# Designing a minibinder for a nucleotidyltransferase substrate binding protein

The target is a nucleotidyltransferase substrate binding protein from the endosymbiont GvMRE of Glomus versiforme.

Target sequence: MPRYILDGELDIEHLISARDFLAEALQEAETKLEIAGTIQAFEVCYELTWKTLKKVLFAYGVEASSARETFRLAAQQGWISNPKTWFVYLKKRNITVHEYQEQIMEKVYPVLPQFLKNLNSLIKKLEKL

Starting binder: MKYKLSKEEEEDLKKFKELREFFLGPDPESIKKAEKILKSFPSSQYKFFKKFFEKFIDYYLKN

All structures and binding effects here are computed rather than measured, and the predictions may be mistaken.

## F16→H and F23→R

What happens when two phenylalanines in the binder's first helix become histidine and arginine? The pair is disfavored by the calculation. Both replacements make the helix more polar, but neither design has a reliable placement on the target, so contacts cannot explain the result. The starting design remains the current lead.

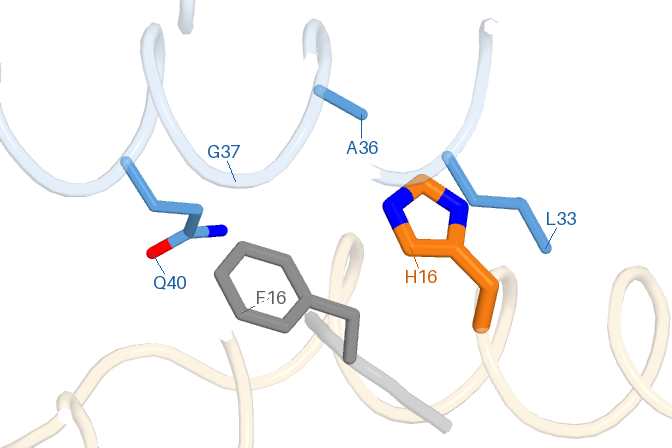
Binder replacement F16→H near target L33, A36, G37 and Q40, with the old side chain gray, the new one orange and target residues blue. In every panel, a dashed line is a polar contact in that particular model; the text follows the consensus of the predictions, so the two can differ.

## L19→H and F52→Y

How about histidine in the first helix and tyrosine in the third? This variant is expected to reduce affinity and is dropped. Each replacement adds polar atoms to a hydrophobic position, though with the pose still uncertain, neither can be tied to a particular contact.

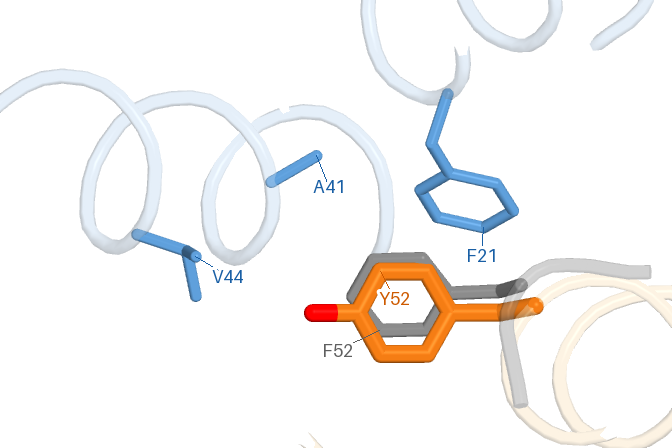
Binder replacement F52→Y near target F21, A41 and V44.

## L24→F and F48→M

Does it matter if the first helix gains an aromatic ring while the third loses one? The exchange is predicted to be harmless, with no real gain. Both positions stay hydrophobic, the binder still has no dependable pose, and the starting design stays.

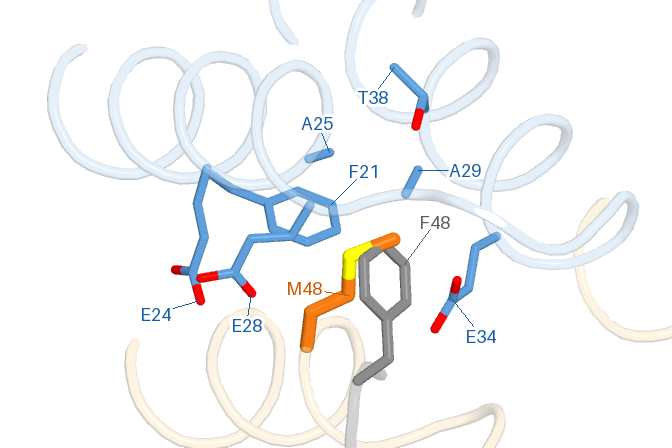
Binder replacement F48→M near target F21, E24, A25, E28, A29, E34 and T38.

## P26→I and K51→Q

What if a loop proline becomes isoleucine and a third-helix lysine becomes glutamine? The calculation disfavors the combination, so it is set aside. It removes a backbone constraint and a positive charge, but there is no trustworthy interface in which to judge either loss.

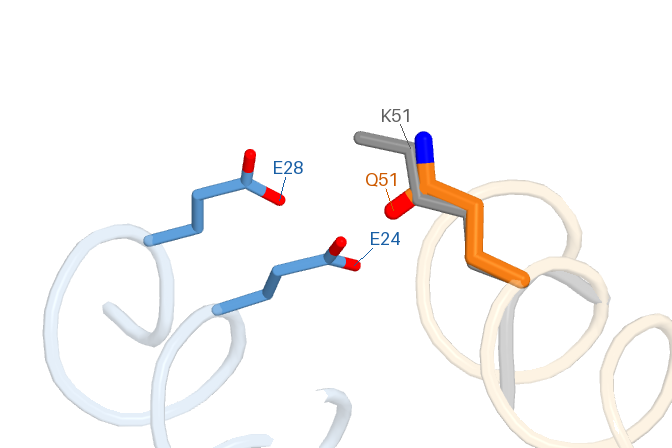
Binder replacement K51→Q near target E24 and E28.

## M1→L and F23→V

What do leucine at the N-terminus and valine in the first helix do? Together they are expected to enhance affinity, and the variant becomes the current lead. The binder now has a credible pose, with L1 grazing target I35 and V23 lightly meeting target V44.

A small hydrophobic side chain may suit the spot beside V44 better than phenylalanine or the earlier arginine. However, both new contacts are faint, and neither replacement can take the credit alone.

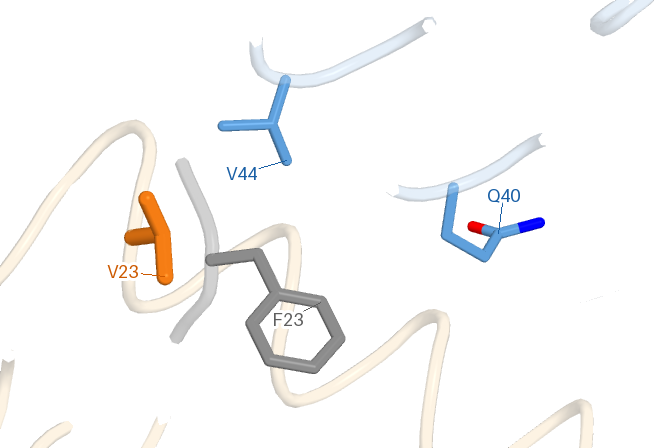
Binder replacement F23→V near target Q40 and V44.

## L13→S and F49→W

Can the binder take a smaller residue in its first helix and a larger one in its third? This pair is predicted to be harmful and is rejected. In the current lead, L13 rests against target A36 and Q40, while F49 lies against target F21, E34 and G37. After the replacements, the pose becomes uncertain again.

Serine gives up most of leucine's nonpolar surface, and tryptophan may be too large for the close approach that target G37 allows. Either could be responsible.

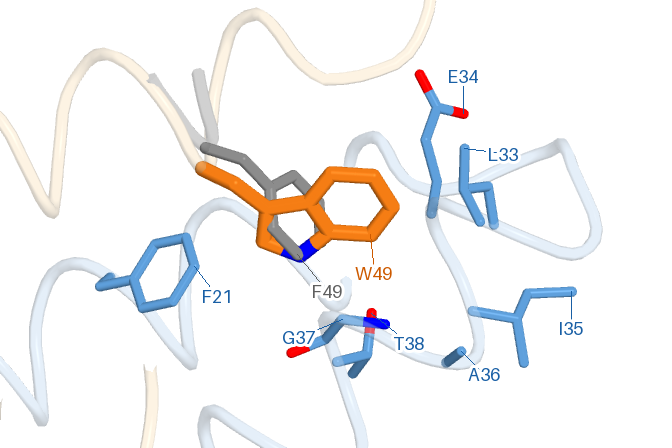
Binder replacement F49→W near target F21, L33, E34, I35, A36, G37 and T38.

## R20→K

Does the kind of positive charge in the first helix matter? Lysine is favored by the calculation and joins the current lead. Like the arginine before it, K20 hydrogen bonds to target Q40, forms a salt bridge with target E43 and lies against E43 and V44. Both side chains also sit near the like charge of target R93.

A positive residue complements E43, but these unchanged contacts do not explain the preference for lysine. The only contact change is a loss, between binder F48 and target F21.

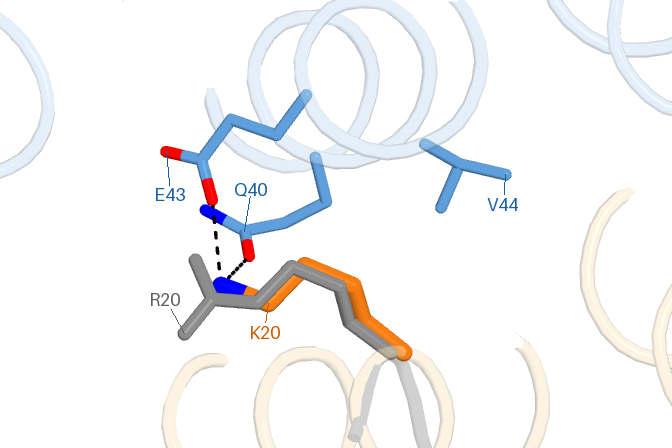
Binder replacement R20→K near target Q40, E43 and V44.

## D12→Q and F52→L

What comes of removing a negative charge from the first helix and a ring from the third? The variant is expected to reduce affinity and is not kept. Q12 touches target L33 just as D12 does. F52 lies against target S17, A18 and F21, whereas L52 meets F21, G37, Q40 and A41 as the whole pose shifts.

Binder Y3, L13 and F16 gain contacts, but F16, K20 and L24 lose theirs with target L33, V44 and E47, respectively. The cost may come from this rearrangement more than from either side chain itself.

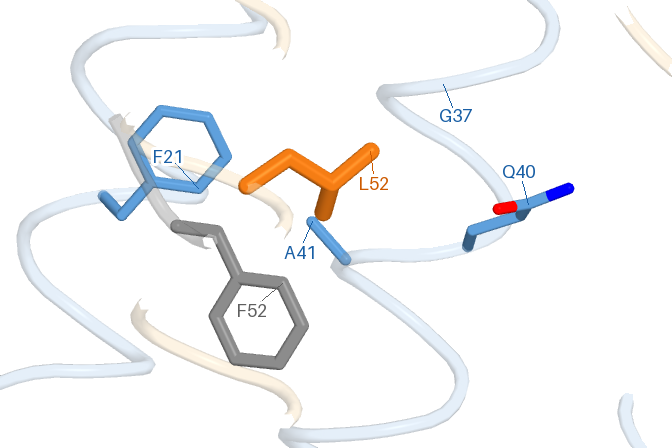
Binder replacement F52→L near target F21, G37, Q40 and A41, with the old binder laid onto the new pose.

## L1→S and F16→L

How does the binder fare with serine at its tip and leucine in the first helix? The calculation favors this pair, and both are carried forward. L1 only brushes target E102, and S1 lightly reaches K32 as well. F16 sits against target L33 and G37, while L16 makes looser contact with those two and Q40. Binder Y59 also loses touch with target E13.

Serine plausibly suits the charged surroundings, and leucine stays hydrophobic with less bulk. Still, such light contacts do not clearly account for the gain.

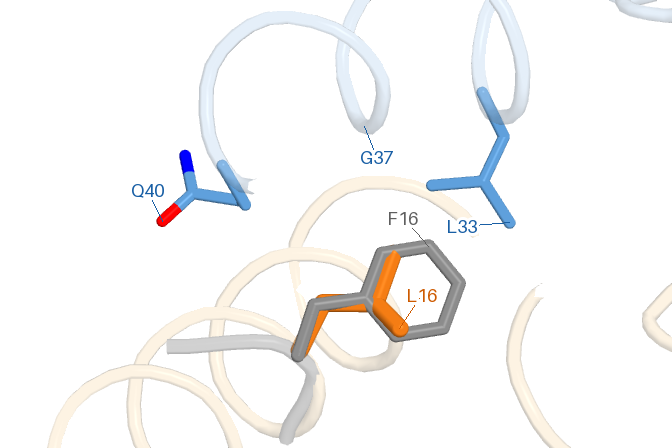
Binder replacement F16→L near target L33, G37 and Q40.

## D12→F

What if the first-helix aspartate beside target L33 becomes aromatic? Phenylalanine is predicted to be very harmful, and the current lead stands. F12 touches L33, as D12 does, and finds no additional partner. Binder K4 gains a backbone hydrogen bond to target K32, while binder K20 loses its hydrogen bond to target Q40.

These changes hardly explain so large a penalty, but a hydrophobic neighbor is evidently not reason enough to add a ring.

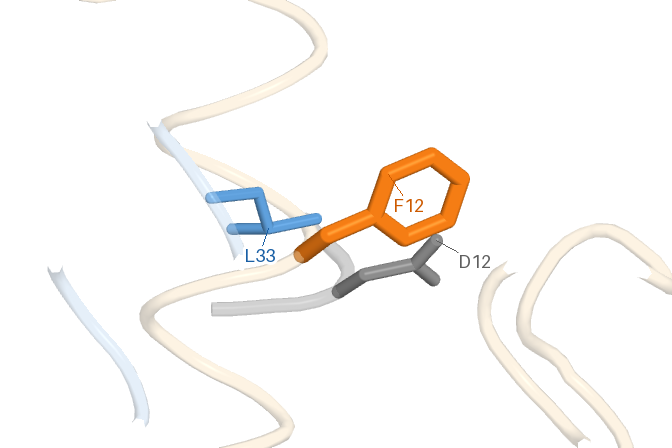
Binder replacement D12→F near target L33.

## K55→P

What does a proline do inside the third helix? It is expected to enhance affinity and enters the current lead. K55 forms a salt bridge with target E13 and a hydrogen bond to target S17, whereas P55 merely grazes S17.

At the other end of the binder, S1 gains a hydrogen bond to target E106, and Y3 settles against target I35 and E102. Binder L13, K20 and Y46 each lose a contact. Proline often bends a helix, so it may adjust the binder's seating in a way that benefits the N-terminal loop.

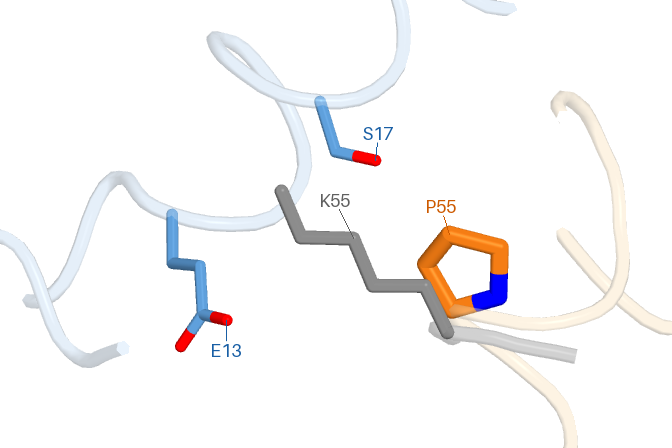
Binder replacement K55→P near target E13 and S17.

## F52→V and Y60→F

What follows from trimming two side chains in the third helix? The calculation strongly disfavors this variant, and it is discarded. F52 spans target F21, Q40, A41 and V44, but V52 reaches only F21. Y60 rests against target H14, while F60 has no lasting contact.

Binder L24, K51 and F56 also lose contacts with target V44, E24 and H14, respectively. Valine may be too short to fill the space between the target's helices, although the missing tyrosine hydroxyl could contribute too.

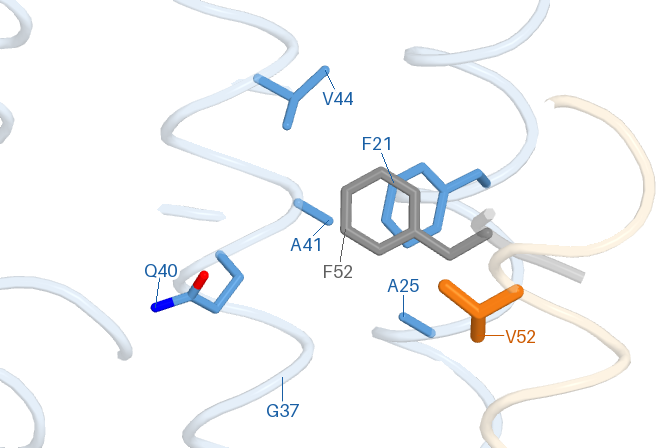
Binder replacement F52→V near target F21, A25, G37, Q40, A41 and V44.

## D12→P and F56→N

How do proline in the first helix and asparagine in the third work out? They are expected to reduce affinity sharply, so neither stays. P12 keeps the contact with target L33. N56 still touches target H14, as F56 does, and adds a hydrogen bond to it.

Binder L16 gains a backbone hydrogen bond to target Q40, but S1 loses its bond to target E102 and F48 parts from target E28. Proline may strain the first helix, or a hydrogen bond may be poor compensation for the ring beside H14.

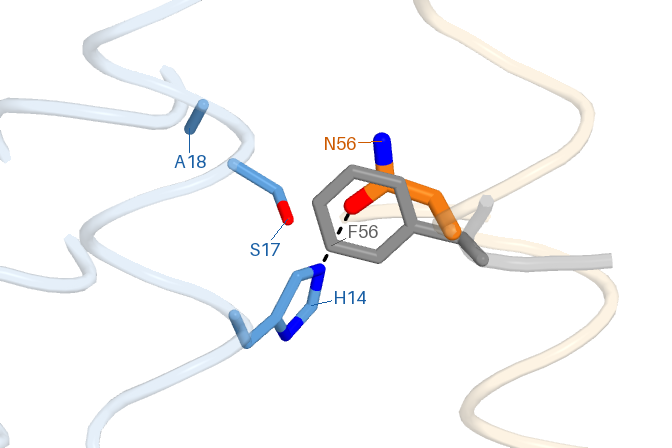
Binder replacement F56→N near target H14, S17 and A18.

## Q45→K and F48→W

What about adding a charge and a larger ring to the third helix? This is predicted to be harmful and is not adopted. Q45 lies against target L33, whereas K45 only skims target E34. F48 covers target F21, A25, E28, A29 and E34. W48 gives up E28 and A29, reaches E24 and hydrogen bonds to E34.

The first helix gains some contacts, but binder S1 loses its hydrogen bonds to target E102 and E106, and Y3 leaves target I35. The loosened N-terminal loop may outweigh the gains.

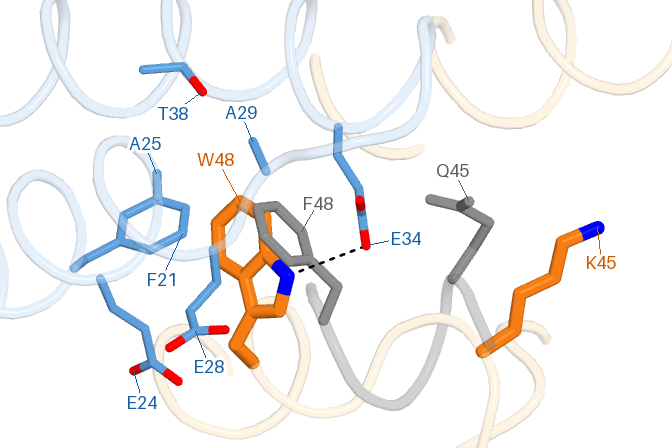
Binder replacements F48→W and Q45→K near target F21, E24, A25, E28, A29, E34 and T38.

## D12→Q and F52→L

How does this pair behave in a binder that now carries S1, L16 and P55? This time it is favored by the calculation, and both replacements join the current lead. Q12 again preserves the contact with target L33. F52 touches target F21, Q40, A41 and V44, while L52 nestles against A18, F21 and A41.

Binder L13 regains target A36, though S1 loses its bond to target E106, K20 its packing against target Q40 and K51 its salt bridge to target E28. Leucine reaches farther than valine and may fit this pose well. The contacts do not settle the reason, but the reversal shows that the same replacements can fare differently as the surrounding sequence changes.

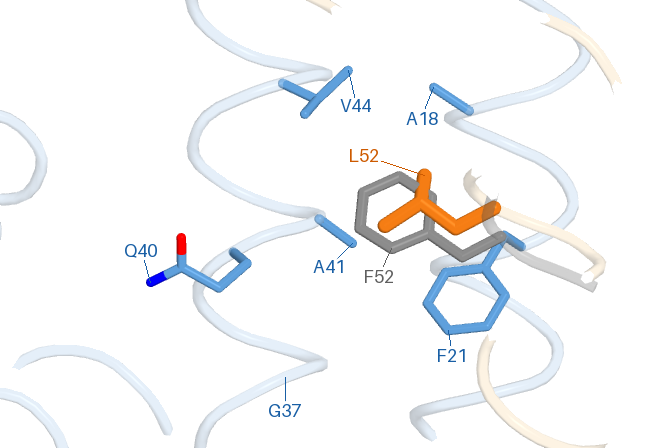
Binder replacement F52→L near target A18, F21, G37, Q40, A41 and V44.

## E29→K

Does reversing a charge in the binder's second helix have an effect? Predicted affinity is essentially unchanged, and E29 stays. Neither side chain makes lasting contact with the target, which probably explains the indifference.

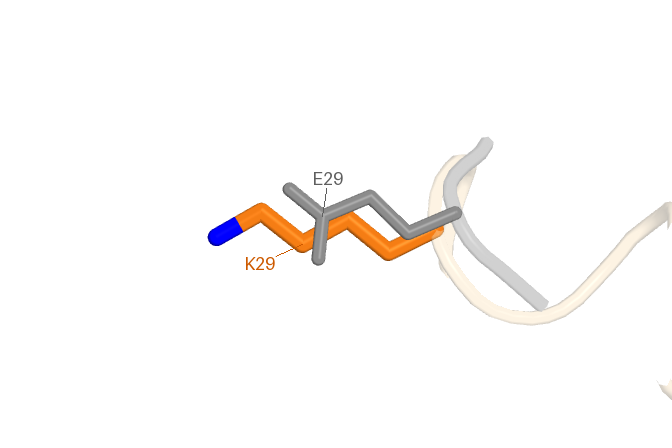
Binder replacement E29→K, with no target residue close enough to draw.

## E21→D

What if an acidic side chain in the first helix is shortened? The replacement is predicted to be harmless, but offers no advantage and is not kept. Neither E21 nor D21 steadily engages the target. Binder S1 gains packing against target E102, while K20 loses its hydrogen bond to target Q40, suggesting that this bond alone is not decisive.

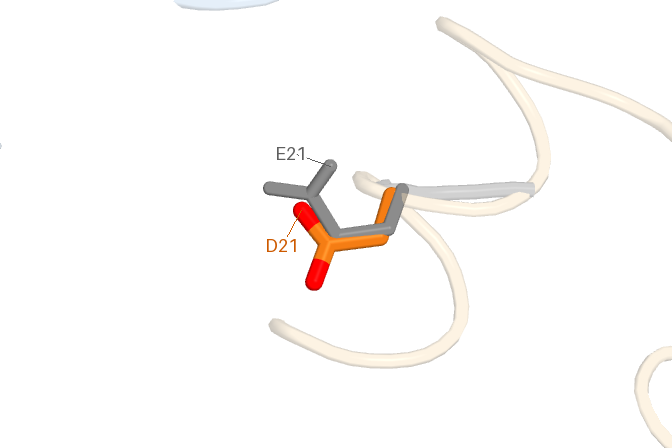
Binder replacement E21→D, with no target residue close enough to draw.

## S1→Q

How does a longer polar residue do at the N-terminus? The calculation has no real preference, so serine remains. S1 hydrogen bonds to target E102, and Q1 does so through its backbone. A backbone bond needs no particular side chain, which may explain the tolerance.

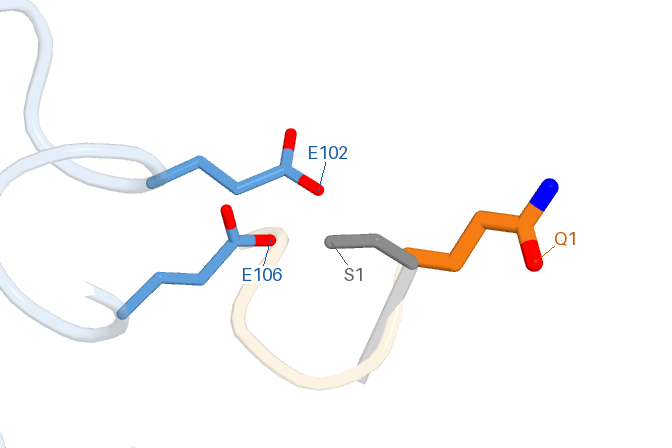
Binder replacement S1→Q near target E102 and E106.

## L13→H

Can histidine stand in for this first-helix leucine? It is expected to reduce affinity greatly and is rejected. L13 sits against target A36 and Q101, whereas H13 meets K32 and L33 instead.

Binder Y3 and L16 pick up new contacts, but Y3 loses target I35 and E106, and L5 loses target K32. Leucine probably fills a nonpolar niche that also helps position the N-terminal loop, a reading consistent with the earlier serine variant.

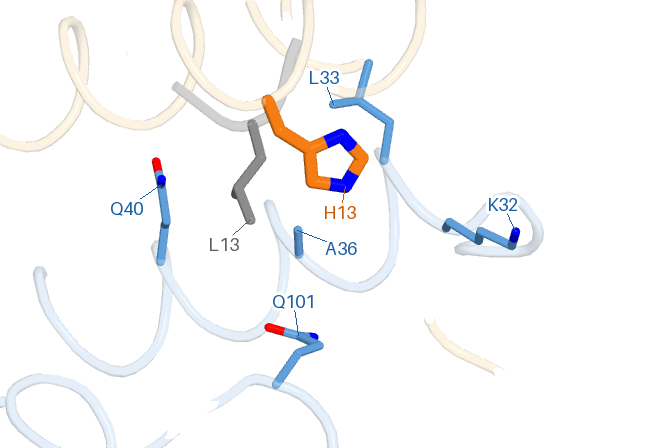
Binder replacement L13→H near target K32, L33, A36, Q40 and Q101.

## The final design

The best design overall carries M1→S, D12→Q, F16→L, R20→K, F23→V, F52→L and K55→P. The calculation favors it far above the start and models its interface with confidence.

Final binder: SKYKLSKEEEEQLKKLKELKEFVLGPDPESIKKAEKILKSFPSSQYKFFKKLFEPFIDYYLKN

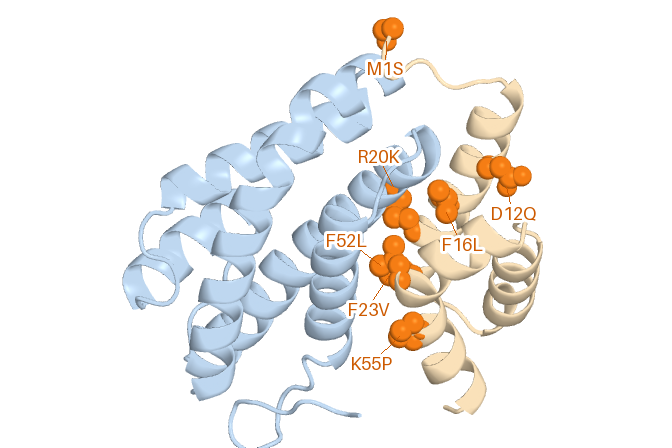
The final complex, with the target pale blue, the binder pale orange and side chains that differ from the start as orange spheres.

## What this target wants

The predictions favor hydrophobic side chains of well-matched size along two binder helices. In the first, L13 meets target A36 and Q101, L16 meets L33, and V23 meets V44. In the third, F48 and F49 cover the patch around target F21, A25, L33, E34 and G37. Binder L52 fits among target A18, F21 and A41, while the rings of F56 and Y59 lie against target H14.

Around this core, the favored design has positive residues at binder positions 20 and 51, facing target E43 and E24, and a negative one at position 9, facing target K32. Its N-terminal loop rests Y3 and L5 against target M105 and nearby residues, with hydrogen bonds to target K32 and E102. Serine or glutamine suits binder position 1, and glutamine works at 12 in this sequence.

The clearest things to avoid are histidine at binder position 13 and phenylalanine at 12, each strongly disfavored on its own. Paired replacements also argue, less directly, against tryptophan at 48 or 49, valine at 52, proline at 12 and losing the ring at 56. Added hydrogen bonds do not guarantee a predicted gain, especially when contacts in the N-terminal loop are lost along the way.